Interviewer: The target is the flagellar protein FliJ from Bacillota.

Target sequence: MKRFRFRLQRLLEIRQQETKVALNHFAQARQATRAAQQRLEIAAARRAASAEELLARRQRRMTVQEWRWAAEMHESLVAAEWLAAERLAAAQQEEERRRRELTEAERREKVLERLRERRFAEFQQMMAAAEQAAIDEMAQTMYREGGGRR

Starting minibinder: MSVAEKVRELAREVAEGESEDEEDAYEKFLELFAEAIEHYRRTGDLDAYDQFLDAFLELMKQVDRRFRQ

Predicted starting complex, target first:
């Protein structure tokens, strides 16, 4: 009895490996985005706390130099927040790039999977037709033997 | 030497009385702040900038301790 063989099975396996690699790259990029989001959240919280401290300090007597240091700390935190936002934007762009690569790898794999499904269905129809032909031949043989006398 | 290490050295100088006055320490810090920003623009190294921020906080503590009554 013949067994089903898919002639592009090796190519399908290559496509499956390519999808796995693309999935890993996408997962890494997604983790980098999450990390960048966390860094931005922390930087934003530090800047906000600094702003509240500056407001509290305005209600006290402060020297010009005390104001200078406090202002520079606040500006440094504003810069940190801006830099974290820039990093997040870059991570989001890379994540989107990797997502598109994964989608394309999945599309290429799906084409071959659908082809294999079609070939298997064709194989099953061929096997069913062969079985029916054998059944019909057996019934005709039995009819001739049984009806031939009578 | 990293910018953060230079800021920590300035903090030590303030703590040990080696800086002449607060204005002198502030002017030295401004040069280091400019250096930190330029370093980030050249390298994209946000971790180095975060280390600079930590050193700056330490410097402010030493300035407060030494120059405030």
């Amino acid at each position: 009895m013949k067994r089903f063989r898919f002639r592009l099975q090796r190519l399908l396996e290559i496509r499956q490996q390519e999808t796995k690699v693309a999935l890993n790259h996408f997962a890494q990029a997604r983790q980098a985005t999450r990390a960048a989001q966390q860094r931005l959240e922390i930087a934003a919280a530090r800047r906000a706390a600094s702003a509240e401290e500056l407001l509290a300090r305005r209600q006290r007597r402060m020297t010009v130099q005390e104001w200078r240091w406090a202002a520079e700390m606040h500006e440094s935190l504003v810069a940190a927040e801006w830099l974290a936002a820039e990093r997040l934007a870059a991570a989001q762009q890379e994540e989107e790039r990797r997502r598109r690569e994964l989608t394309e790898a999945e599309r290429r794999e799906k084409v071959l999977e659908r082809l294999r499904e079609r070939r298997f269905a064709e194989f099953q129809q061929m096997m069913a037709a062969a079985e029916q032909a054998a059944i019909d031949e057996m019934a005709q043989t039995m009819y001739r033997e049984g009806g031939g006398r009578r | 030497m990293s910018v953060a290490e230079k800021v920590r050295e300035l903090a030590r100088e303030v703590a040990e009385g080696e800086s002449e006055d607060e204005e002198d320490a502030y002017e030295k810090f401004l040069e280091l702040f400019a250096e930190a920003i330029e370093h980030y623009r050249r390298t994209g190294d946000l971790d180095a900038y975060d280390q600079f921020l930590d050193a700056f906080l330490e410097l402010m503590k030493q300035v407060d301790r030494r120059f405030r009554q």

Every structure and outcome here is a computational prediction, and none comes from an experiment.

The first candidate carries F56I. What happens?

Designer: Phe56, on the binder's third helix, rests against the target's Trp69, Glu72, Met73 and Ser76. Isoleucine is predicted to impair binding severely. The model cannot place this candidate reliably, so I can only infer that a short, branched, nonpolar side chain loses the ring's contacts and offers nothing in return.

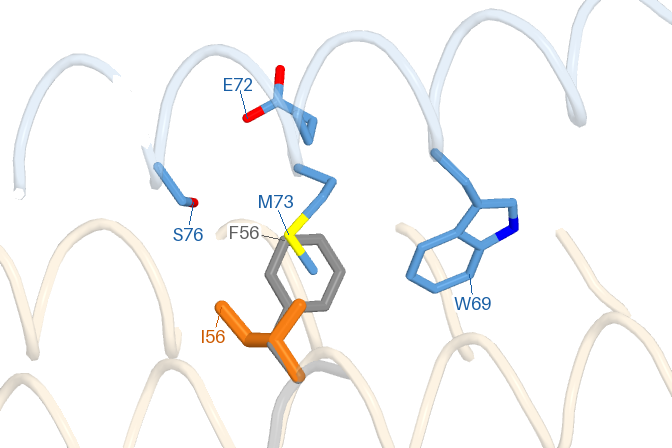
F56I is overlaid on the starting pose near target Trp69, Glu72, Met73 and Ser76, with the old side chain gray, the new one orange and the target's residues blue. Dashes in these pictures mark polar contacts in a single prediction; the text follows the consensus of the predictions, so the two can differ.

Interviewer: What about L57F, next door?

Designer: The binder's Leu57 touches the target's Met73. With phenylalanine, the candidate is far less likely to bind, by the model. No dependable complex emerges, and the rigid ring may be too bulky for this spot.

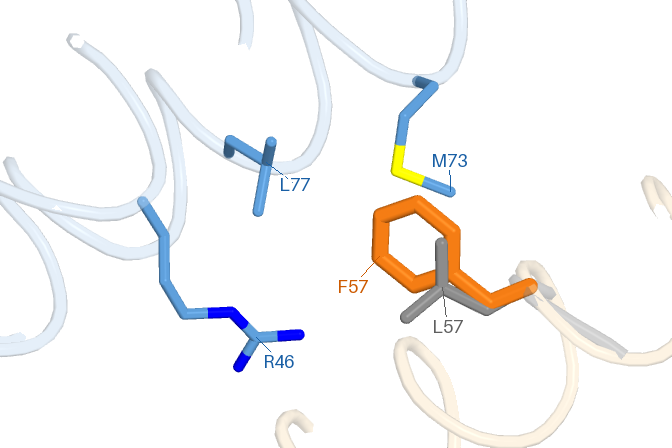
L57F is overlaid on the starting pose beside target Arg46, Met73 and Leu77.

Interviewer: How does Y26F fare?

Designer: Tyr26, on the binder's second helix, lies against the target's Arg68, Trp69 and Glu72. Predicted binding falls sharply, and the new contacts are uncertain. Only the hydroxyl is removed, which suggests that a polar tip matters beside those charged target residues.

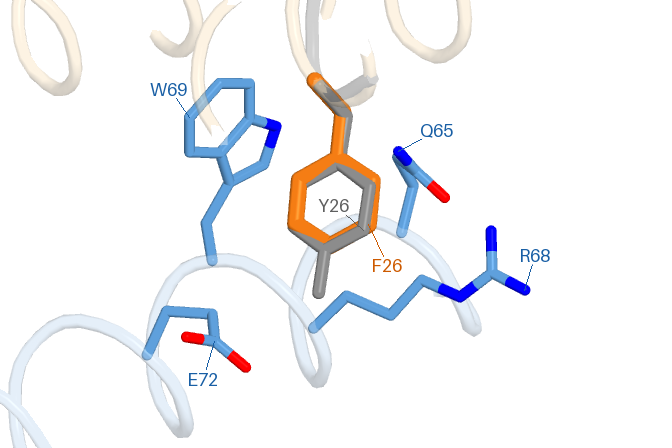
Y26F is overlaid on the starting pose with target Gln65, Arg68, Trp69 and Glu72.

Interviewer: And D54F?

Designer: Asp54, on the binder's third helix, just grazes the target's Arg46. The substitution is predicted to impair binding. There is no trustworthy structure to read, but a negative charge near arginine may help even with little direct contact.

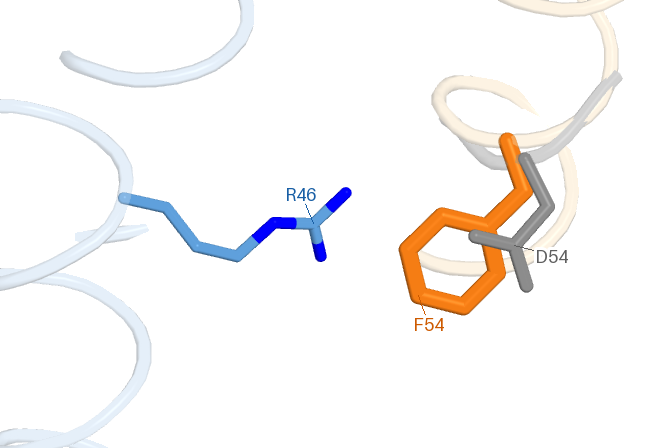
D54F is overlaid on the starting pose next to target Arg46.

Interviewer: Back at position 26, what does Y26L do?

Designer: It removes the binder's ring from the target's Arg68, Trp69 and Glu72. By the model, binding becomes much less likely. The placement is doubtful, but leucine lacks both the flat face and the hydroxyl that probably suit this patch.

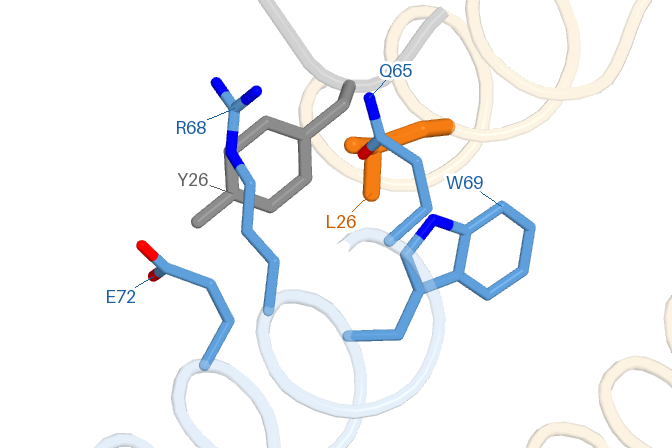
Y26L is shown with target Gln65, Arg68, Trp69 and Glu72.

Interviewer: What comes of L57D?

Designer: This replaces the binder leucine that meets the target's Met73, and it is predicted to impair binding greatly. The model settles on no clear arrangement. One plausible cost is stripping water from a charged group beside a nonpolar methionine.

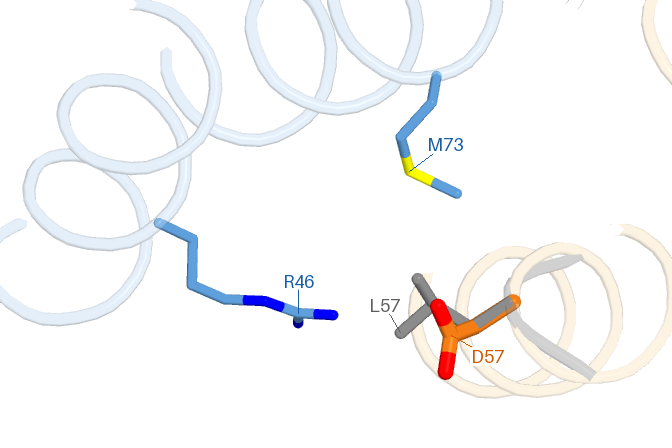
L57D is overlaid on the starting pose near target Arg46 and Met73.

Interviewer: How about F56Y?

Designer: It adds a hydroxyl to the binder ring that contacts the target's Trp69, Glu72, Met73 and Ser76. The model rates this candidate far less likely to bind and gives no reliable geometry. Perhaps the longer, rigid side chain cannot fit its hydroxyl without pushing the helices apart.

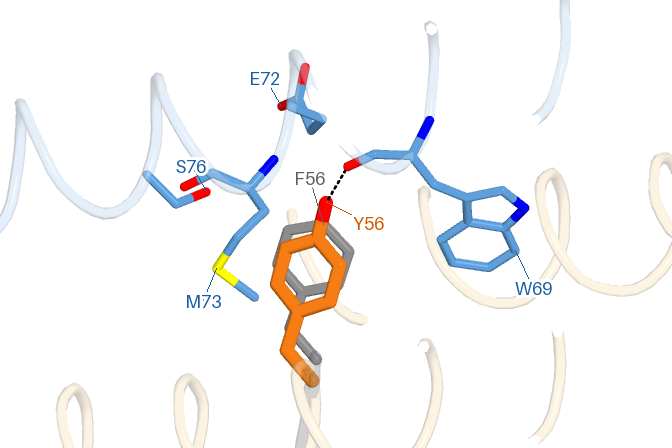
F56Y is shown among target Trp69, Glu72, Met73 and Ser76.

Interviewer: What is the effect of G44S?

Designer: Gly44, in the loop between the binder's second and third helices, hydrogen-bonds through its backbone to the target's Arg87. Serine is predicted to impair binding badly, leaving the complex unresolved. Glycine allows backbone angles that other residues resist, and this turn may need them.

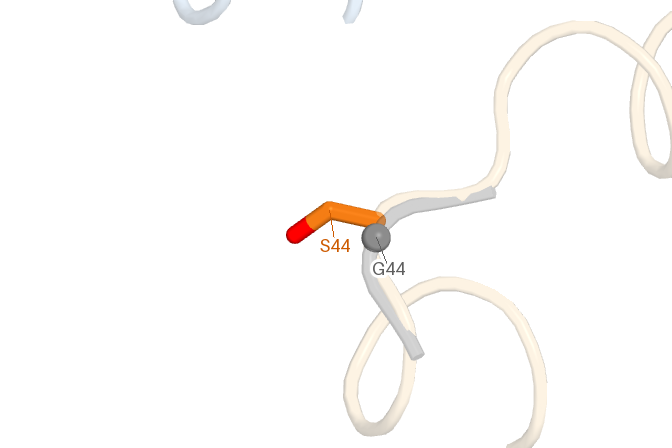
G44S is overlaid on the starting pose, with no target residue near enough to draw.

Interviewer: And E23Y?

Designer: Glu23, on the binder's second helix, makes a hydrogen bond to the target's Gln65 and a salt bridge to the target's Arg68. Tyrosine makes binding far less likely, by the model. Its position is unclear, but a neutral ring cannot keep the charge pairing, which is a likely reason.

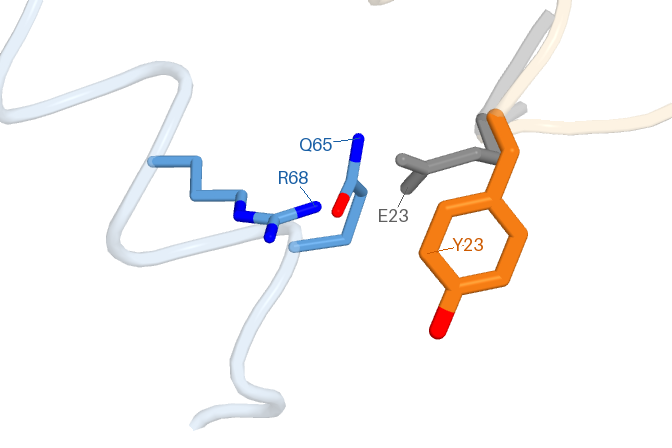
E23Y is overlaid on the starting pose beside target Gln65 and Arg68.

Interviewer: What does the model make of V63Y?

Designer: Val63, late in the binder's third helix, sits against the target's Trp69. The substitution is predicted to impair binding heavily. Without a credible complex, I can only suggest that tyrosine crowds the binder side chains gathered around that tryptophan.

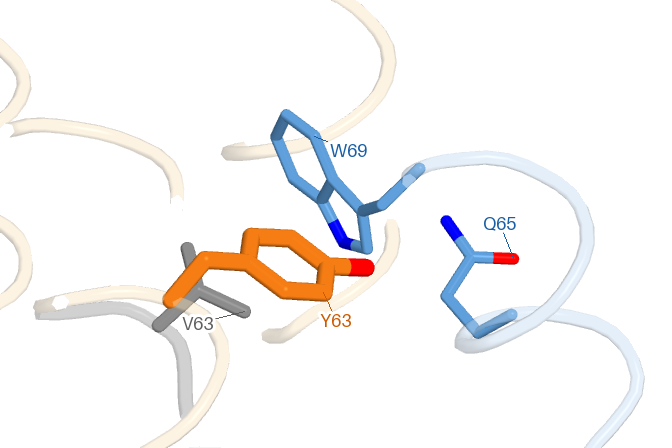
V63Y is overlaid on the starting pose with target Gln65 and Trp69.

Interviewer: How does D54L compare with the running best?

Designer: The binder's Asp54 only brushes the target's Arg46. With leucine there, the model finds binding much less likely and the docking uncertain. Both nonpolar replacements do harm, consistent with a preference for a charged or water-friendly residue here.

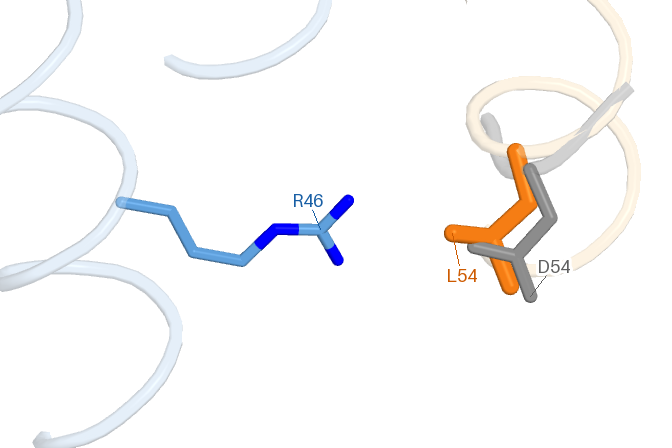
D54L is overlaid on the starting pose near target Arg46.

Interviewer: What about D45Q?

Designer: Asp45, in the binder's loop, has marginal contact with the target's Arg87. Glutamine is predicted to impair binding strongly, with no firm placement. So slight a contact hardly explains this, though the charge or the loop's shape may matter.

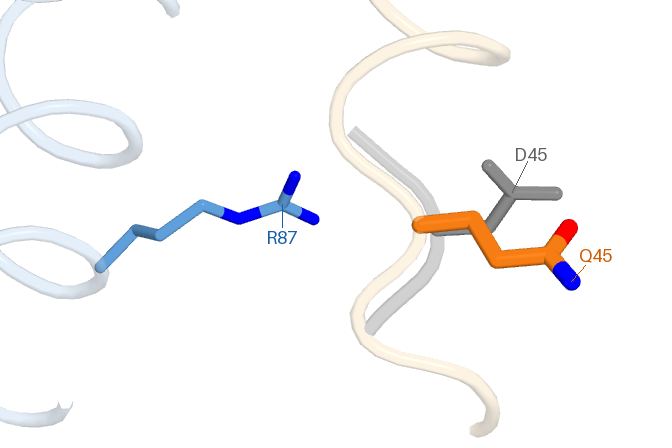
D45Q is overlaid on the starting pose beside target Arg87.

Interviewer: And F29W?

Designer: Phe29, on the binder's second helix, leans on the target's Trp69. This candidate is far less likely to bind, by the model. Its contacts cannot be trusted, but the larger ring may overfill the space beside that tryptophan.

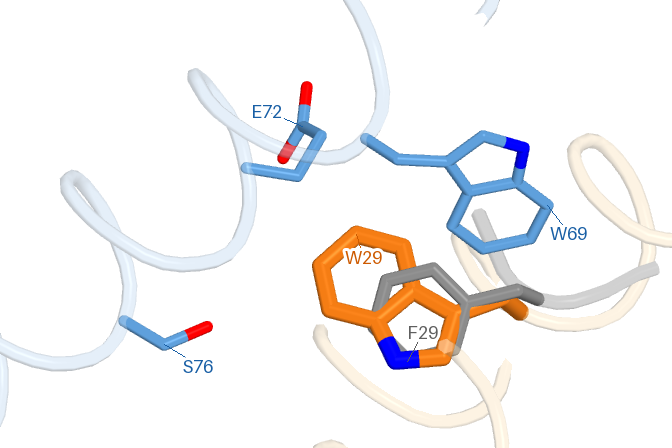
F29W is shown with target Trp69, Glu72 and Ser76.

Interviewer: What happens with D47Y?

Designer: Asp47, early in the binder's third helix, forms a salt bridge with the target's Arg39. Tyrosine is predicted to impair binding severely. No convincing complex forms, plausibly because that charge pair is gone. The starting design remains the running best.

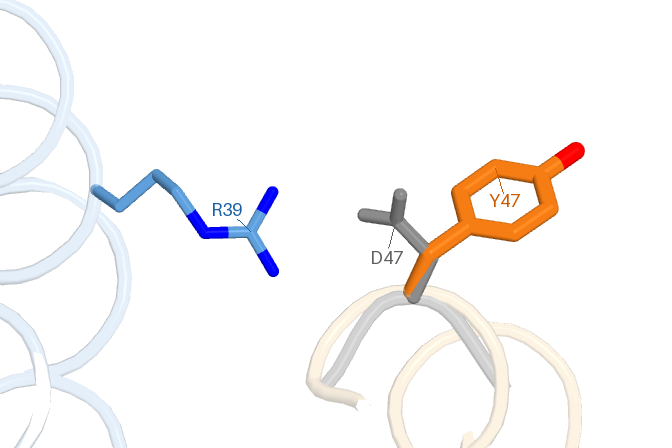
D47Y is overlaid on the starting pose next to target Arg39.

Interviewer: How does F56Q fare?

Designer: It again replaces the binder ring lying against the target's Trp69, Glu72, Met73 and Ser76. Glutamine is predicted to improve binding, and this candidate becomes the running best.

The binder's Gln56 gives up the contact with target Trp69 but still touches Met73, and it hydrogen-bonds to the target's Ser76 and the backbone of its Glu72. I infer that a slim, flexible amide reaches polar partners that isoleucine cannot bond with and that tyrosine is poorly shaped to meet.

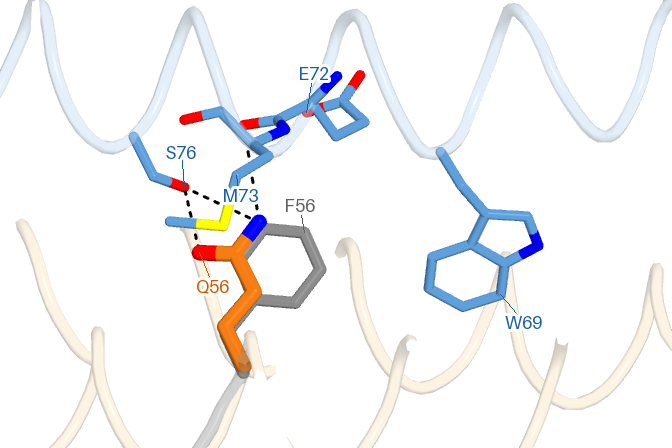
F56Q is shown among target Trp69, Glu72, Met73 and Ser76.

Interviewer: With F56Q carried forward, what does F33K do?

Designer: Phe33, on the binder's second helix, contacts the target's Ser76. The lysine candidate is more likely to bind, by the model, and takes over as the running best.

Lys33 forms salt bridges with the target's Glu72 and Glu75 and a hydrogen bond to its Ser76. A positive charge probably suits this acidic, polar stretch better than a nonpolar ring. Elsewhere, binder Asp64 pairs with target Arg57, and binder Leu46 gains contact with target Arg87 while losing Ala84. Binder Tyr40 loses a hydrogen bond to the backbone of target Leu83.

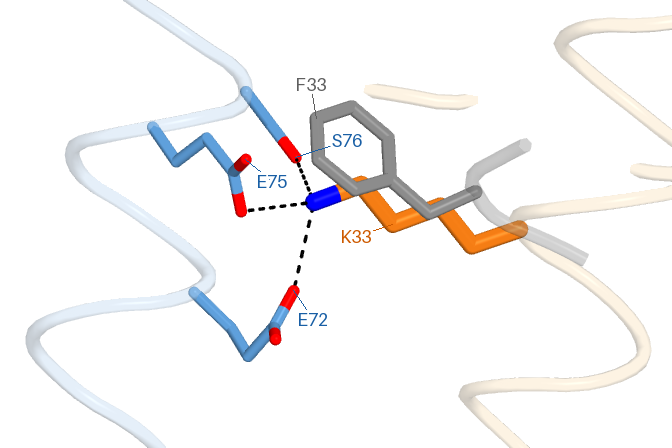
F33K is shown with target Glu72, Glu75 and Ser76.

Interviewer: And L57S, on top of F56Q+F33K?

Designer: The binder's Leu57 still lies against the target's Met73. Serine leaves predicted binding about the same, so the running best keeps leucine.

Ser57 only skims that methionine, while binder Leu46 regains contact with target Ala84. The leucine's contact thus seems dispensable here, and phenylalanine and aspartate may have suffered from their bulk and charge. Those two sit in the starting design, however, so the comparison is imperfect.

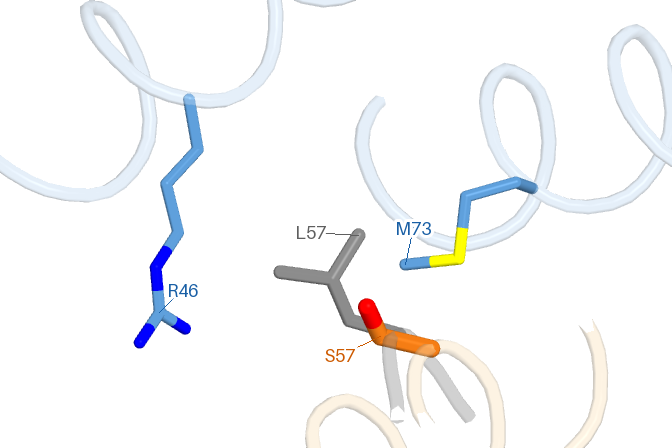
L57S is shown beside target Arg46 and Met73.

Interviewer: What about Y40A, also on top of F56Q+F33K?

Designer: Tyr40, near the end of the binder's second helix, rests on the target's Leu83. Alanine is predicted to improve binding, giving a new running best.

Ala40 still reaches that leucine. Binder Phe29 and Lys33 now press against target Glu72, and Lys33 also hydrogen-bonds to its backbone. In exchange, the binder loses the salt bridges from Lys33 to target Glu75 and from Asp54 to target Arg46, along with the hydrogen bond from Gly44 to target Arg87. The smaller side chain may let the helix seat itself better, though these mixed changes do not settle the cause.

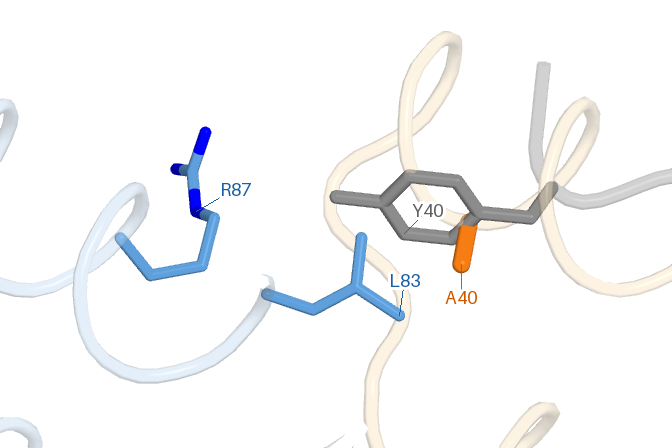
Y40A is shown with target Leu83 and Arg87.

Interviewer: Which candidate is best overall?

Designer: F56Q+F33K+Y40A, which the model rates far more likely to bind than the start.

Final sequence: MSVAEKVRELAREVAEGESEDEEDAYEKFLELKAEAIEHARRTGDLDAYDQFLDAQLELMKQVDRRFRQ

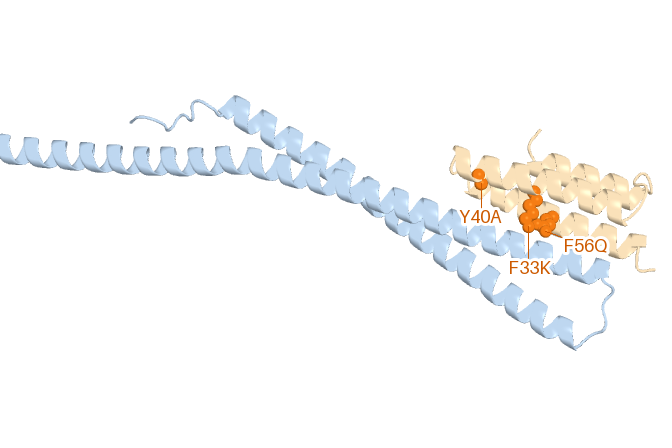
The whole final complex shows the target in pale blue and the binder in pale orange, with the side chains changed by F56Q+F33K+Y40A as orange spheres.

Interviewer: What does this target want from a binder?

Designer: The predictions favor two helices that match the changing chemistry along FliJ's helical surface. Around the target's Trp69 and Met73, they favor a snug, largely nonpolar cluster of binder Tyr26, Phe29, Leu59, Met60 and Val63. Tyr26 does best with its hydroxyl, which bonds to target Glu72 in the final complex.

Near the target's Glu72 and Ser76, flexible polar side chains are preferred, with glutamine at binder position 56 and lysine at 33. At target Leu83, a small alanine at binder position 40 is favored, alongside Leu46 and Tyr49. Acidic binder residues flank these patches, with Glu23 pairing with target Arg68, and Asp47 and Asp50 with target Arg39.

Judging from the starting design, the predictions argue against larger aromatic residues at binder positions 29, 56, 57 and 63, isoleucine at 56, and aspartate at 57. They favor keeping the loop's Gly44 and the acidic side chains at 23, 45, 47 and 54, even where direct contact looks slight.